The target was TsaE from Hyphomonadaceae, a protein required for the biosynthesis of threonylcarbamoyladenosine in tRNA. Its binding site lay where helices met strands and a short loop, placing charged side chains beside a hydrophobic surface. The binder was a nanobody of 123 residues, numbered sequentially rather than by an antibody convention. All structures and outcomes came from computation, and none from measurement.

Target sequence: MQSSPDIEILLNGEAETLELGARLASLLRAGDCVALYGDLGAGKTTLSRGLIQAMDTAIEEIPSPTYTIVQTYEIEPCAVWHFDLYRIDNPMELVELGFDDALNDISLIEWPENAGSLLPENRLSVRLAFSGDVRKACLSGGTAEWIDRLNDHFRKN

Starting nanobody: QVQLVESGGALVQPGGSLRLSCAASGFTFSDYIMRWYRQAPGKEREWVAGIVTSGGPTSYEDSVKGRFTISRDDARNTVYLQMNSLKPEDTAVYYCAALDFALGLLGGDYQYWGQGTQVTVSS

Folding the sequences together gives this model.
Amino acid sequence: MQSSPDIEILLNGEAETLELGARLASLLRAGDCVALYGDLGAGKTTLSRGLIQAMDTAIEEIPSPTYTIVQTYEIEPCAVWHFDLYRIDNPMELVELGFDDALNDISLIEWPENAGSLLPENRLSVRLAFSGDVRKACLSGGTAEWIDRLNDHFRKN
Amino acid sequence: QVQLVESGGALVQPGGSLRLSCAASGFTFSDYIMRWYRQAPGKEREWVAGIVTSGGPTSYEDSVKGRFTISRDDARNTVYLQMNSLKPEDTAVYYCAALDFALGLLGGDYQYWGQGTQVTVSS
């Protein structure tokens, strides 16, 4: 299976990072995993907030799960699990946090490097980086289905 | 086909005001983040302002904050840039852009661009 080409987008300001998250939300279904890479402050939690708020506009507070490691949001049609693995030293700790169950729902995983072999191979990877005064998002991974979803939601009007 | 057509560029005195417009066609305007960029002679094109949705969040480059206001009218498929307290350093060709997150999937630029409109601030 050939890998999908990367998508590289410059994001100017927090509002565009939130909107990218919101746009990705429309593509997600139960079983989907989004792996969020990038240094501290690159926008991972901001993107996650935009995504979660787009799925349920009634959710007003989306705290960073840096210390709690996971926050779960009960959203129709399935839950969203927001992980921050920064403090995880041993990936097997994730089993105790319900990681296997999270993979049946939608999972948003910050610092996915710390998941080791538990990180699903079929995932959407979003790498956020600083580019001067702005952020850069590089989206990669997934299958031809992801490309089709993207075309159906963003270009078919 | 996608088209972005800027207008309203003119010669103005320092301290003056100018309103730029960008008329868009060939896509569902309300689905797109809109931006203004500018390029001064001999310099790289730089981002100036962005607007996510009608009445939604806006963002500005530091040197124009408080002087420039971006807005959009989705019913008219038009984005605007109101420029107040103009300075000689605002002299540039101003470009409108529309962000399509899916456009870069095939290795292309993720933005559609207009042709530009010239703004000159001089006494």
């Amino acid at each position: 299976m050939q890998s999908s080409p990367d998508i590289e987008i410059l994001l100017n300001g927090e509002a565009e990072t939130l909107e990218l998250g919101a746009r990705l939300a429309s593509l997600l279904r139960a079983g989907d995993c989004v792996a969020l890479y990038g240094d501290l402050g690159a926008g991972k939690t901001t993107l996650s907030r935009g995504l979660i708020q787009a799925m349920d506009t009634a959710i007003e507070e989306i705290p960073s799960p840096t210390y709690t490691i996971v926050q779960t949001y009960e959203i129709e049609p399935c839950a969203v699990w927001h992980f921050d693995l920064y403090r995880i030293d041993n990936p097997m700790e994730l089993v105790e946090l319900g990681f296997d169950d999270a993979l049946n729902d939608i999972s948003l995983i910050e610092w996915p490097e710390n998941a080791g072999s538990l990180l699903p191979e079929n995932r959407l990877s979003v790498r956020l980086a600083f580019s001067g005064d702005v952020r850069k998002a590089c989206l990669s991974g997934g299958t031809a289905e992801w490309i089709d979803r993207l075309n159906d939601h963003f270009r078919k009007n | 086909q996608v088209q972005l057509v800027e207008s309203g560029g003119a010669l103005v005195q320092p301290g003056g005001s100018l309103r730029l417009s960008c008329a868009a066609s060939g896509f569902t305007f309300s689905d797109y983040i809109m931006r203004w960029y500018r390029q001064a002679p001999g310099k790289e094109r730089e981002w100036v302002a962005g607007i996510v949705t009608s009445g939604g969040p806006t963002s500005y480059e530091d040197s124009v904050k408080g002087r420039f206001t971006i807005s959009r009218d989705d019913a008219r498929n038009t984005v605007y840039l109101q420029m107040n307290s103009l300075k000689p350093e605002d002299t540039a060709v101003y470009y409108c852009a529309a962000l399509d997150f899916a456009l870069g999937l095939l290795g292309g630029d993720y933005q559609y661009w207009g042709q530009g409109t010239q703004v000159t601030v001089s006494s």

In the starting model, the nanobody's Arg35 formed a salt bridge with target Glu16, while its CDR2 rested on target Ala15 and Glu19. CDR3 reached hydrophobic target residues including Ile9, Leu20 and Phe154. Each candidate was compared with its parent, the best design up to that point.

## Candidate 1: Y32E and D100E

Tyr32 in CDR1 only grazed target Arg23, and Asp100 in CDR3 had no consistent partner. Changing both to glutamate was predicted to destabilize the complex severely. No reliable pose emerged, and the sparse original contacts neither explained the loss nor singled out either mutation.

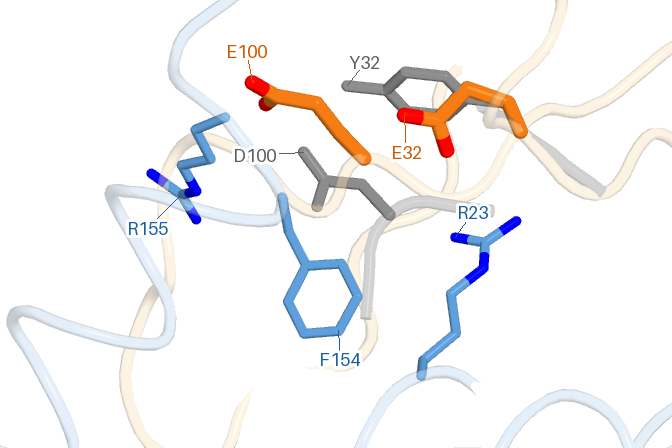
Y32E and D100E on the parent's pose near target Arg23, Phe154 and Arg155, with old side chains gray, new ones orange and target residues blue. In every panel, a dashed line is a polar contact in that particular model; the text goes by what most predictions agree on, which may be fewer bonds.

## Candidate 2: I33Q

Glutamine replaced Ile33 of CDR1, which lay against target Glu16 and Glu19. The mutation was predicted to be neutral and was not kept. Gln33 touched only Glu19, and the pose shifted, with contacts gained elsewhere perhaps offsetting those lost.

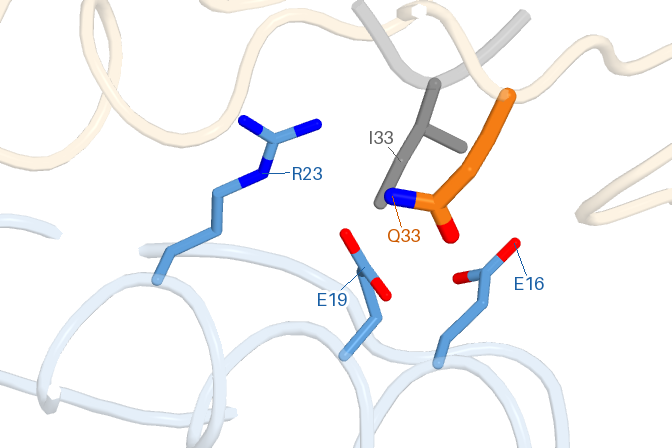
I33Q beside target Glu16, Glu19 and Arg23.

## Candidate 3: L105I

In CDR3, Leu105 touched target Ile7 and was exchanged for its isomer, isoleucine. Predicted affinity was higher, and this candidate became the parent. Ile105 instead met target Leu20, Leu139 and Phe154, while the binder's Phe101 added a contact with target Glu19. Branching closer to the backbone probably suited the shape of this hydrophobic patch.

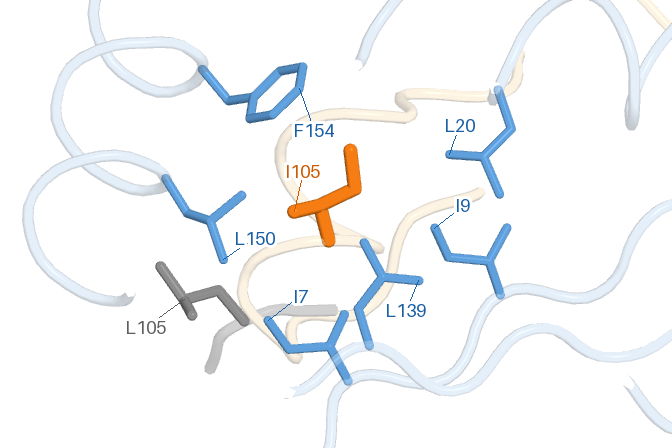
L105I, with the old binder on the new pose, among target Ile7, Leu20, Leu139 and Phe154.

## Candidate 4: I33Y

The binder's Ile33, next to target Glu16 and Glu19, was changed to tyrosine. This was predicted to be strongly deleterious, and the nanobody could not be placed with confidence. Since glutamine had been tolerated, the bulk of the ring was a likelier cause than its polarity.

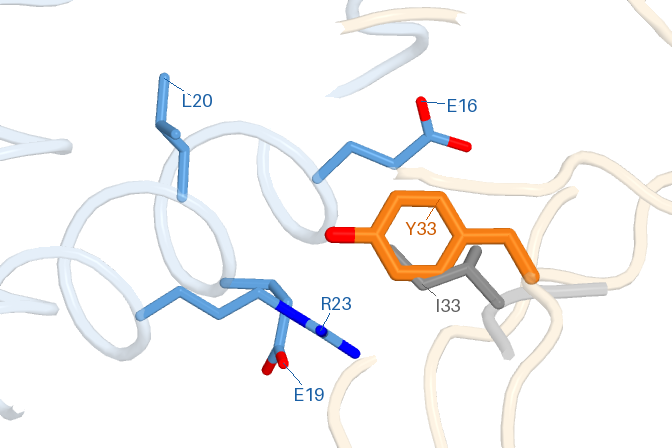
I33Y near target Glu16, Glu19, Leu20 and Arg23.

## Candidate 5: R35S and S59Y

These mutations replaced Arg35 in CDR1, which paired with target Glu16 and hydrogen-bonded to the backbone of Leu10, and Ser59 in CDR2, which bonded to the backbone of target Asn12. Predicted affinity was far lower, with no dependable pose. Serine could hardly match the reach or charge of arginine, and tyrosine may have crowded the target loop, but the two effects were not separated.

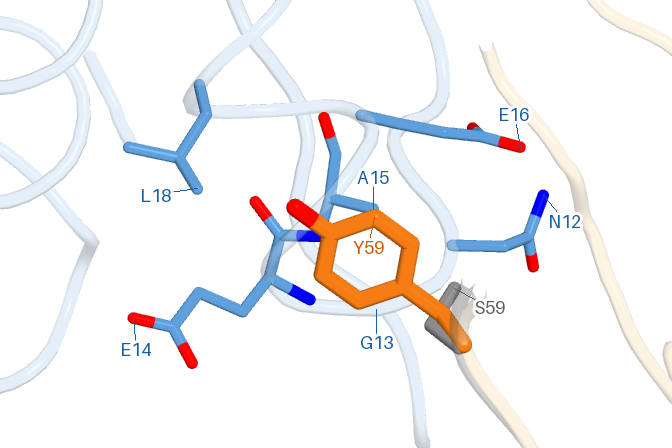
S59Y on the parent's pose, near target Asn12, Gly13 and Ala15.

## Candidate 6: V52K

Val52 in CDR2, resting on target Ala15 and Glu19, became lysine. The mutation was predicted to destabilize the complex greatly and left the pose uncertain. Despite the nearby acidic residues, a long, charged chain probably fitted poorly where compact valine had met the helix.

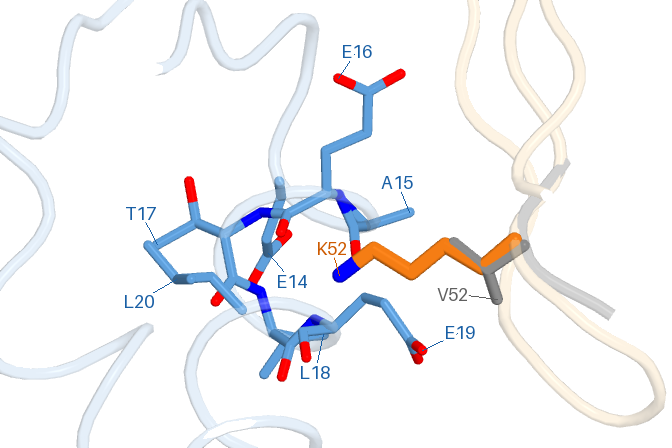
V52K on the parent's pose, beside target Ala15, Glu16 and Glu19.

## Candidate 7: I105F

Phenylalanine was substituted for the binder's Ile105, which contacted target Leu20, Leu139 and Phe154. Predicted affinity was lower, so isoleucine stayed. The ring retained Phe154 but traded the two leucines for target Ile7 and Asn151, suggesting that it was too large for the same niche.

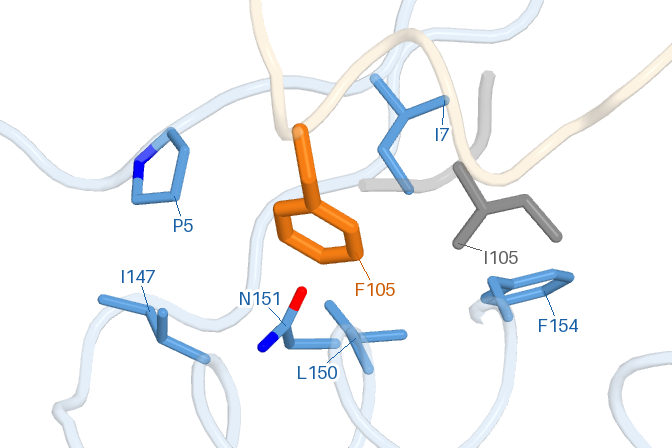
I105F, with the old binder on the new pose, near target Ile7, Asn151 and Phe154.

## Candidate 8: A102L

Ala102 in CDR3, whose only partner was target Phe154, was enlarged to leucine. The change was predicted to stabilize the complex and joined L105I in the parent. Leu102 reached target Arg23, Leu27, Leu150 and His153 as well as Phe154, probably filling space between helices that alanine had left empty.

The pose also shifted. The binder's Asp100 gained a salt bridge to target Arg23, and its Thr53 and Leu106 met target Glu19 and Ile147, respectively, while its Asp31 lost a backbone hydrogen bond to Arg23.

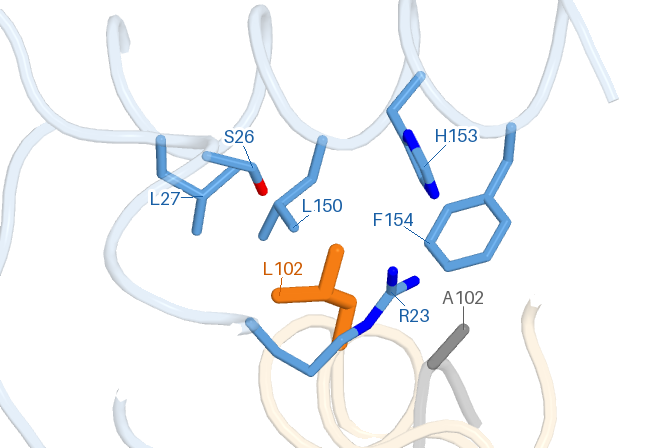
A102L among target Arg23, Leu27, Leu150, His153 and Phe154.

## Candidate 9: D100V and F101K

In CDR3, Asp100 now paired with target Arg23 and touched Phe154, while Phe101 lay among target Ile9, Leu11, Glu16, Glu19 and Leu20. Replacing them with valine and lysine was predicted to be highly deleterious, and no credible pose resulted. Loss of the salt bridge, a charge placed among hydrophobic residues, or both could have been responsible.

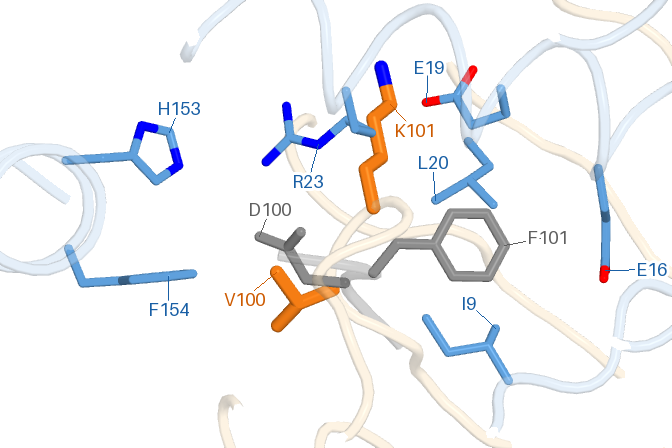
D100V and F101K on the parent's pose, near target Ile9, Leu20, Arg23 and Phe154.

## Candidate 10: T53R

Arginine took the place of Thr53 in CDR2, which touched and hydrogen-bonded to target Glu19. Predicted affinity was essentially unchanged, and the parent was retained. Arg53 formed a salt bridge with Glu19 but also lay against target Arg23, whose like charge may have cancelled the benefit. The binder's Leu106 lost contact with target Ile147.

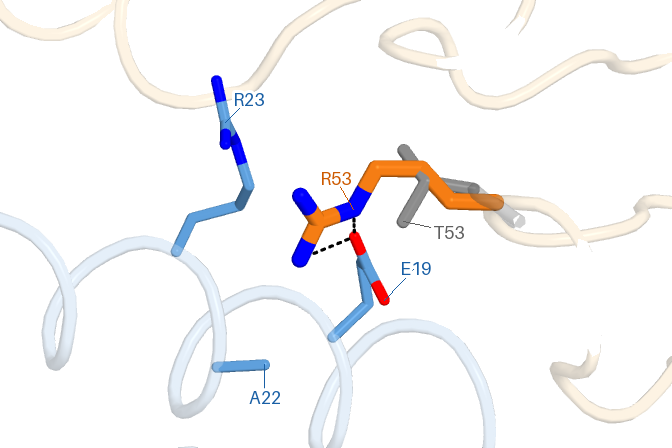
T53R beside target Glu19, Ala22 and Arg23.

## Candidate 11: D31Q

Asp31 in CDR1, by now only brushing target Arg23 and Asn157, was mutated to glutamine. The change was predicted to be neutral and was set aside. Gln31 made only glancing contact with Arg23, as would suit a peripheral position, and the binder's Leu106 again parted from target Ile147.

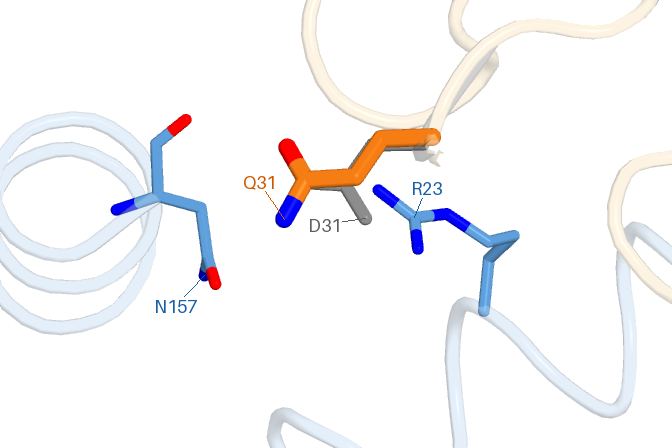
D31Q near target Arg23 and Asn157.

## Candidate 12: L102Q

Glutamine replaced the binder's Leu102, which nestled among target Arg23, Leu27, Leu150, His153 and Phe154. Predicted affinity fell sharply. Gln102 merely skimmed Arg23, His153 and Phe154, and the pose moved, costing CDR2 contacts with target Glu16 and Glu19. Because the two side chains are similar in size, the position appeared to need hydrophobicity as well as volume.

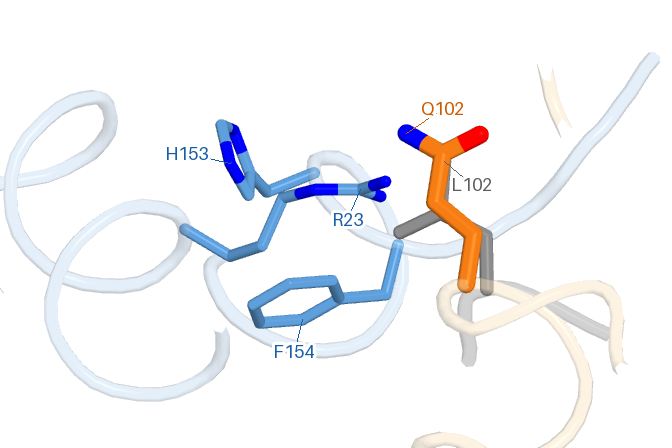
L102Q, with the old binder on the new pose, near target Arg23, His153 and Phe154.

## Candidate 13: D100Y and F101Y

Tyrosines replaced both the binder's Asp100, partner of target Arg23 and Phe154, and its Phe101, seated between the target's Ile9 strand and Leu20 helix. Together they were predicted to destabilize the complex severely, and no pose could be trusted. A lost salt bridge and added bulk were both plausible causes.

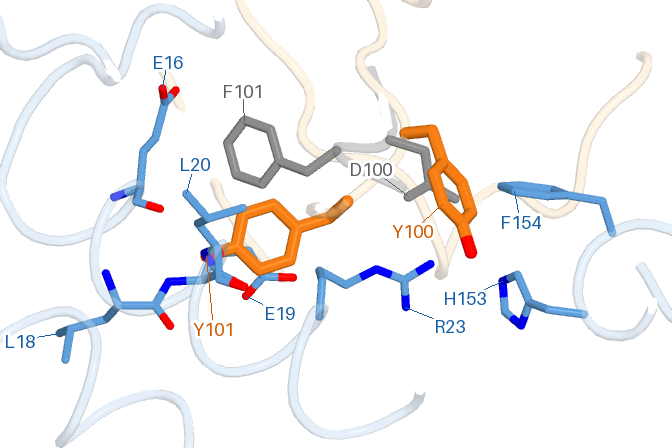
D100Y and F101Y on the parent's pose, near target Glu16, Leu20, Arg23 and Phe154.

## Candidate 14: R35I

The binder's Arg35, bonded to target Glu16 and the Leu10 backbone, was changed to isoleucine. Predicted affinity was much lower. Ile35 found no lasting partner, and in the shifted pose CDR2 met target Leu18 while framework Trp47 left target Asn12. The polar bonds of arginine had probably held the nanobody in register.

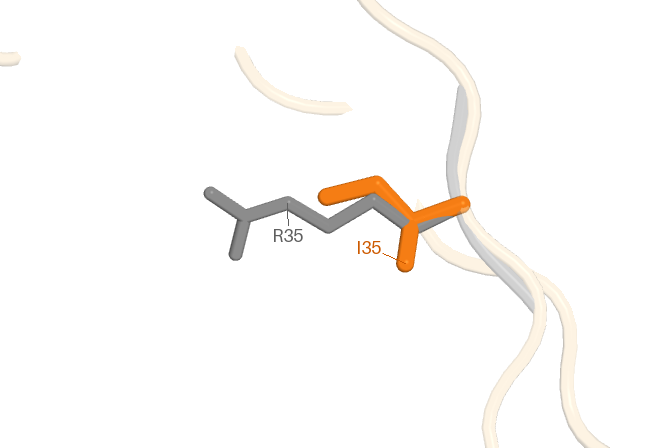
R35I, with the old binder on the new pose and no target residue near enough to draw.

## Candidate 15: F101W

Tryptophan replaced the binder's Phe101 amid target Ile9, Leu11, Glu16, Glu19 and Leu20. The mutation was predicted to be strongly deleterious. Trp101 kept the same partners, but the binder's Thr53 lost target Glu19 and its Leu102 lost target His153, although its Ile105 gained target Ile7. The larger ring may have disturbed the surrounding fit.

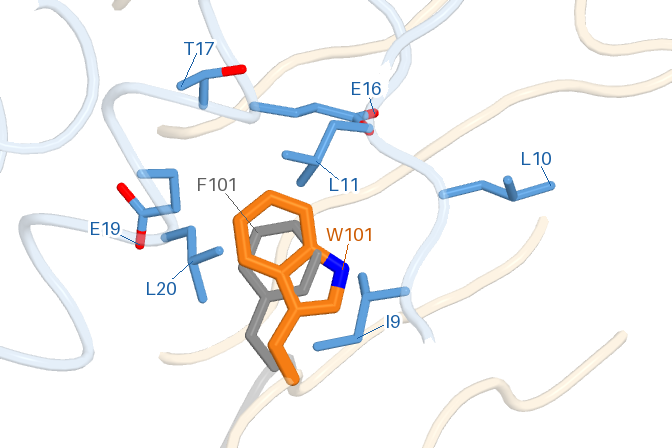
F101W among target Ile9, Leu11, Glu16, Glu19 and Leu20.

## Candidate 16: F101Y

The binder's Phe101, in that same pocket, was changed to tyrosine alone. This was predicted to destabilize the complex, though less than when combined with D100Y. Tyr101 hydrogen-bonded to target Glu16 and kept the other partners, but the bond perhaps failed to repay the cost of accommodating a hydroxyl in a snug, partly hydrophobic site.

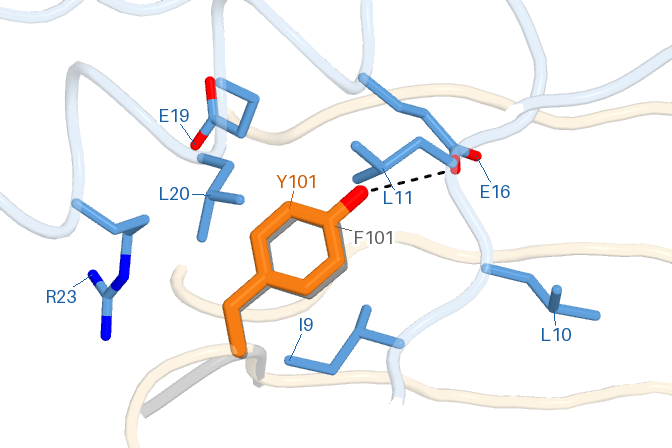
F101Y among target Ile9, Leu11, Glu16 and Leu20.

## Candidate 17: T53R and P57L

In CDR2, Thr53, hydrogen-bonded to target Glu19, became arginine, and Pro57, resting on target Ala15, became leucine. The pair was predicted to be beneficial and was carried forward. Arg53 again formed a salt bridge with Glu19 close to target Arg23, and Leu57 still touched Ala15. As T53R alone had been neutral, the gain seemed to require P57L, by itself or together with arginine. The contacts did not reveal why.

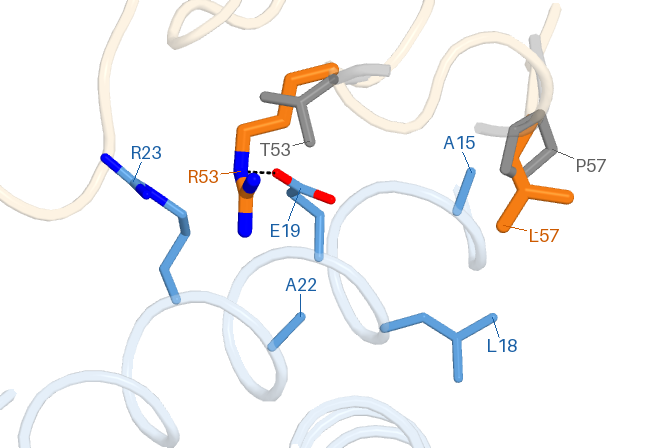
T53R and P57L near target Ala15, Leu18, Glu19 and Arg23.

## The resulting design

The best design was candidate 17, carrying T53R, P57L, A102L and L105I. Its predicted affinity was far higher than that of the starting nanobody, and its interface was modelled with moderate confidence.

Final nanobody: QVQLVESGGALVQPGGSLRLSCAASGFTFSDYIMRWYRQAPGKEREWVAGIVRSGGLTSYEDSVKGRFTISRDDARNTVYLQMNSLKPEDTAVYYCAALDFLLGILGGDYQYWGQGTQVTVSS

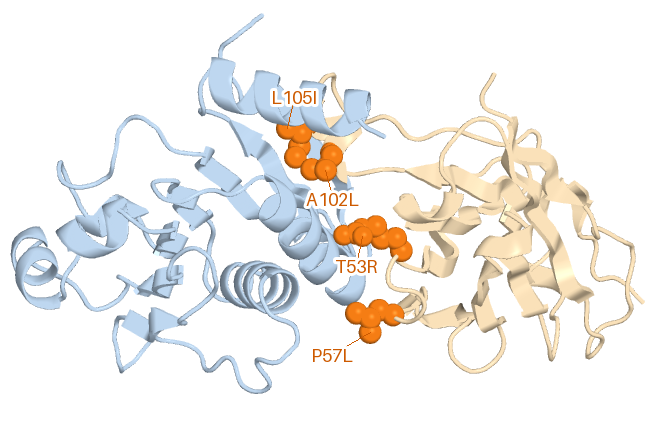
The whole final complex, with the target pale blue, the binder pale orange and side chains that differ from the start as orange spheres.

The predictions favored a closely fitted hydrophobic CDR3. Phe101 lay against target Ile9, Leu11 and Leu20, Leu102 against target Leu27, Leu150 and Phe154, and Ile105 against target Leu139 and Leu150. Polar anchoring came from the binder's Arg35, bonded to target Glu16 and the Leu10 backbone. Its Asp100 and Ser59 also made polar bonds, although neither was mutated alone. In CDR2, the preferred arrangement was compact Val52 with Arg53 and Leu57 together.

The changes to avoid in the binder, according to these predictions, were rings larger than phenylalanine at 101, a very small or polar residue at 102, aromatic bulk at 33 or 105, lysine at 52 and removal of Arg35.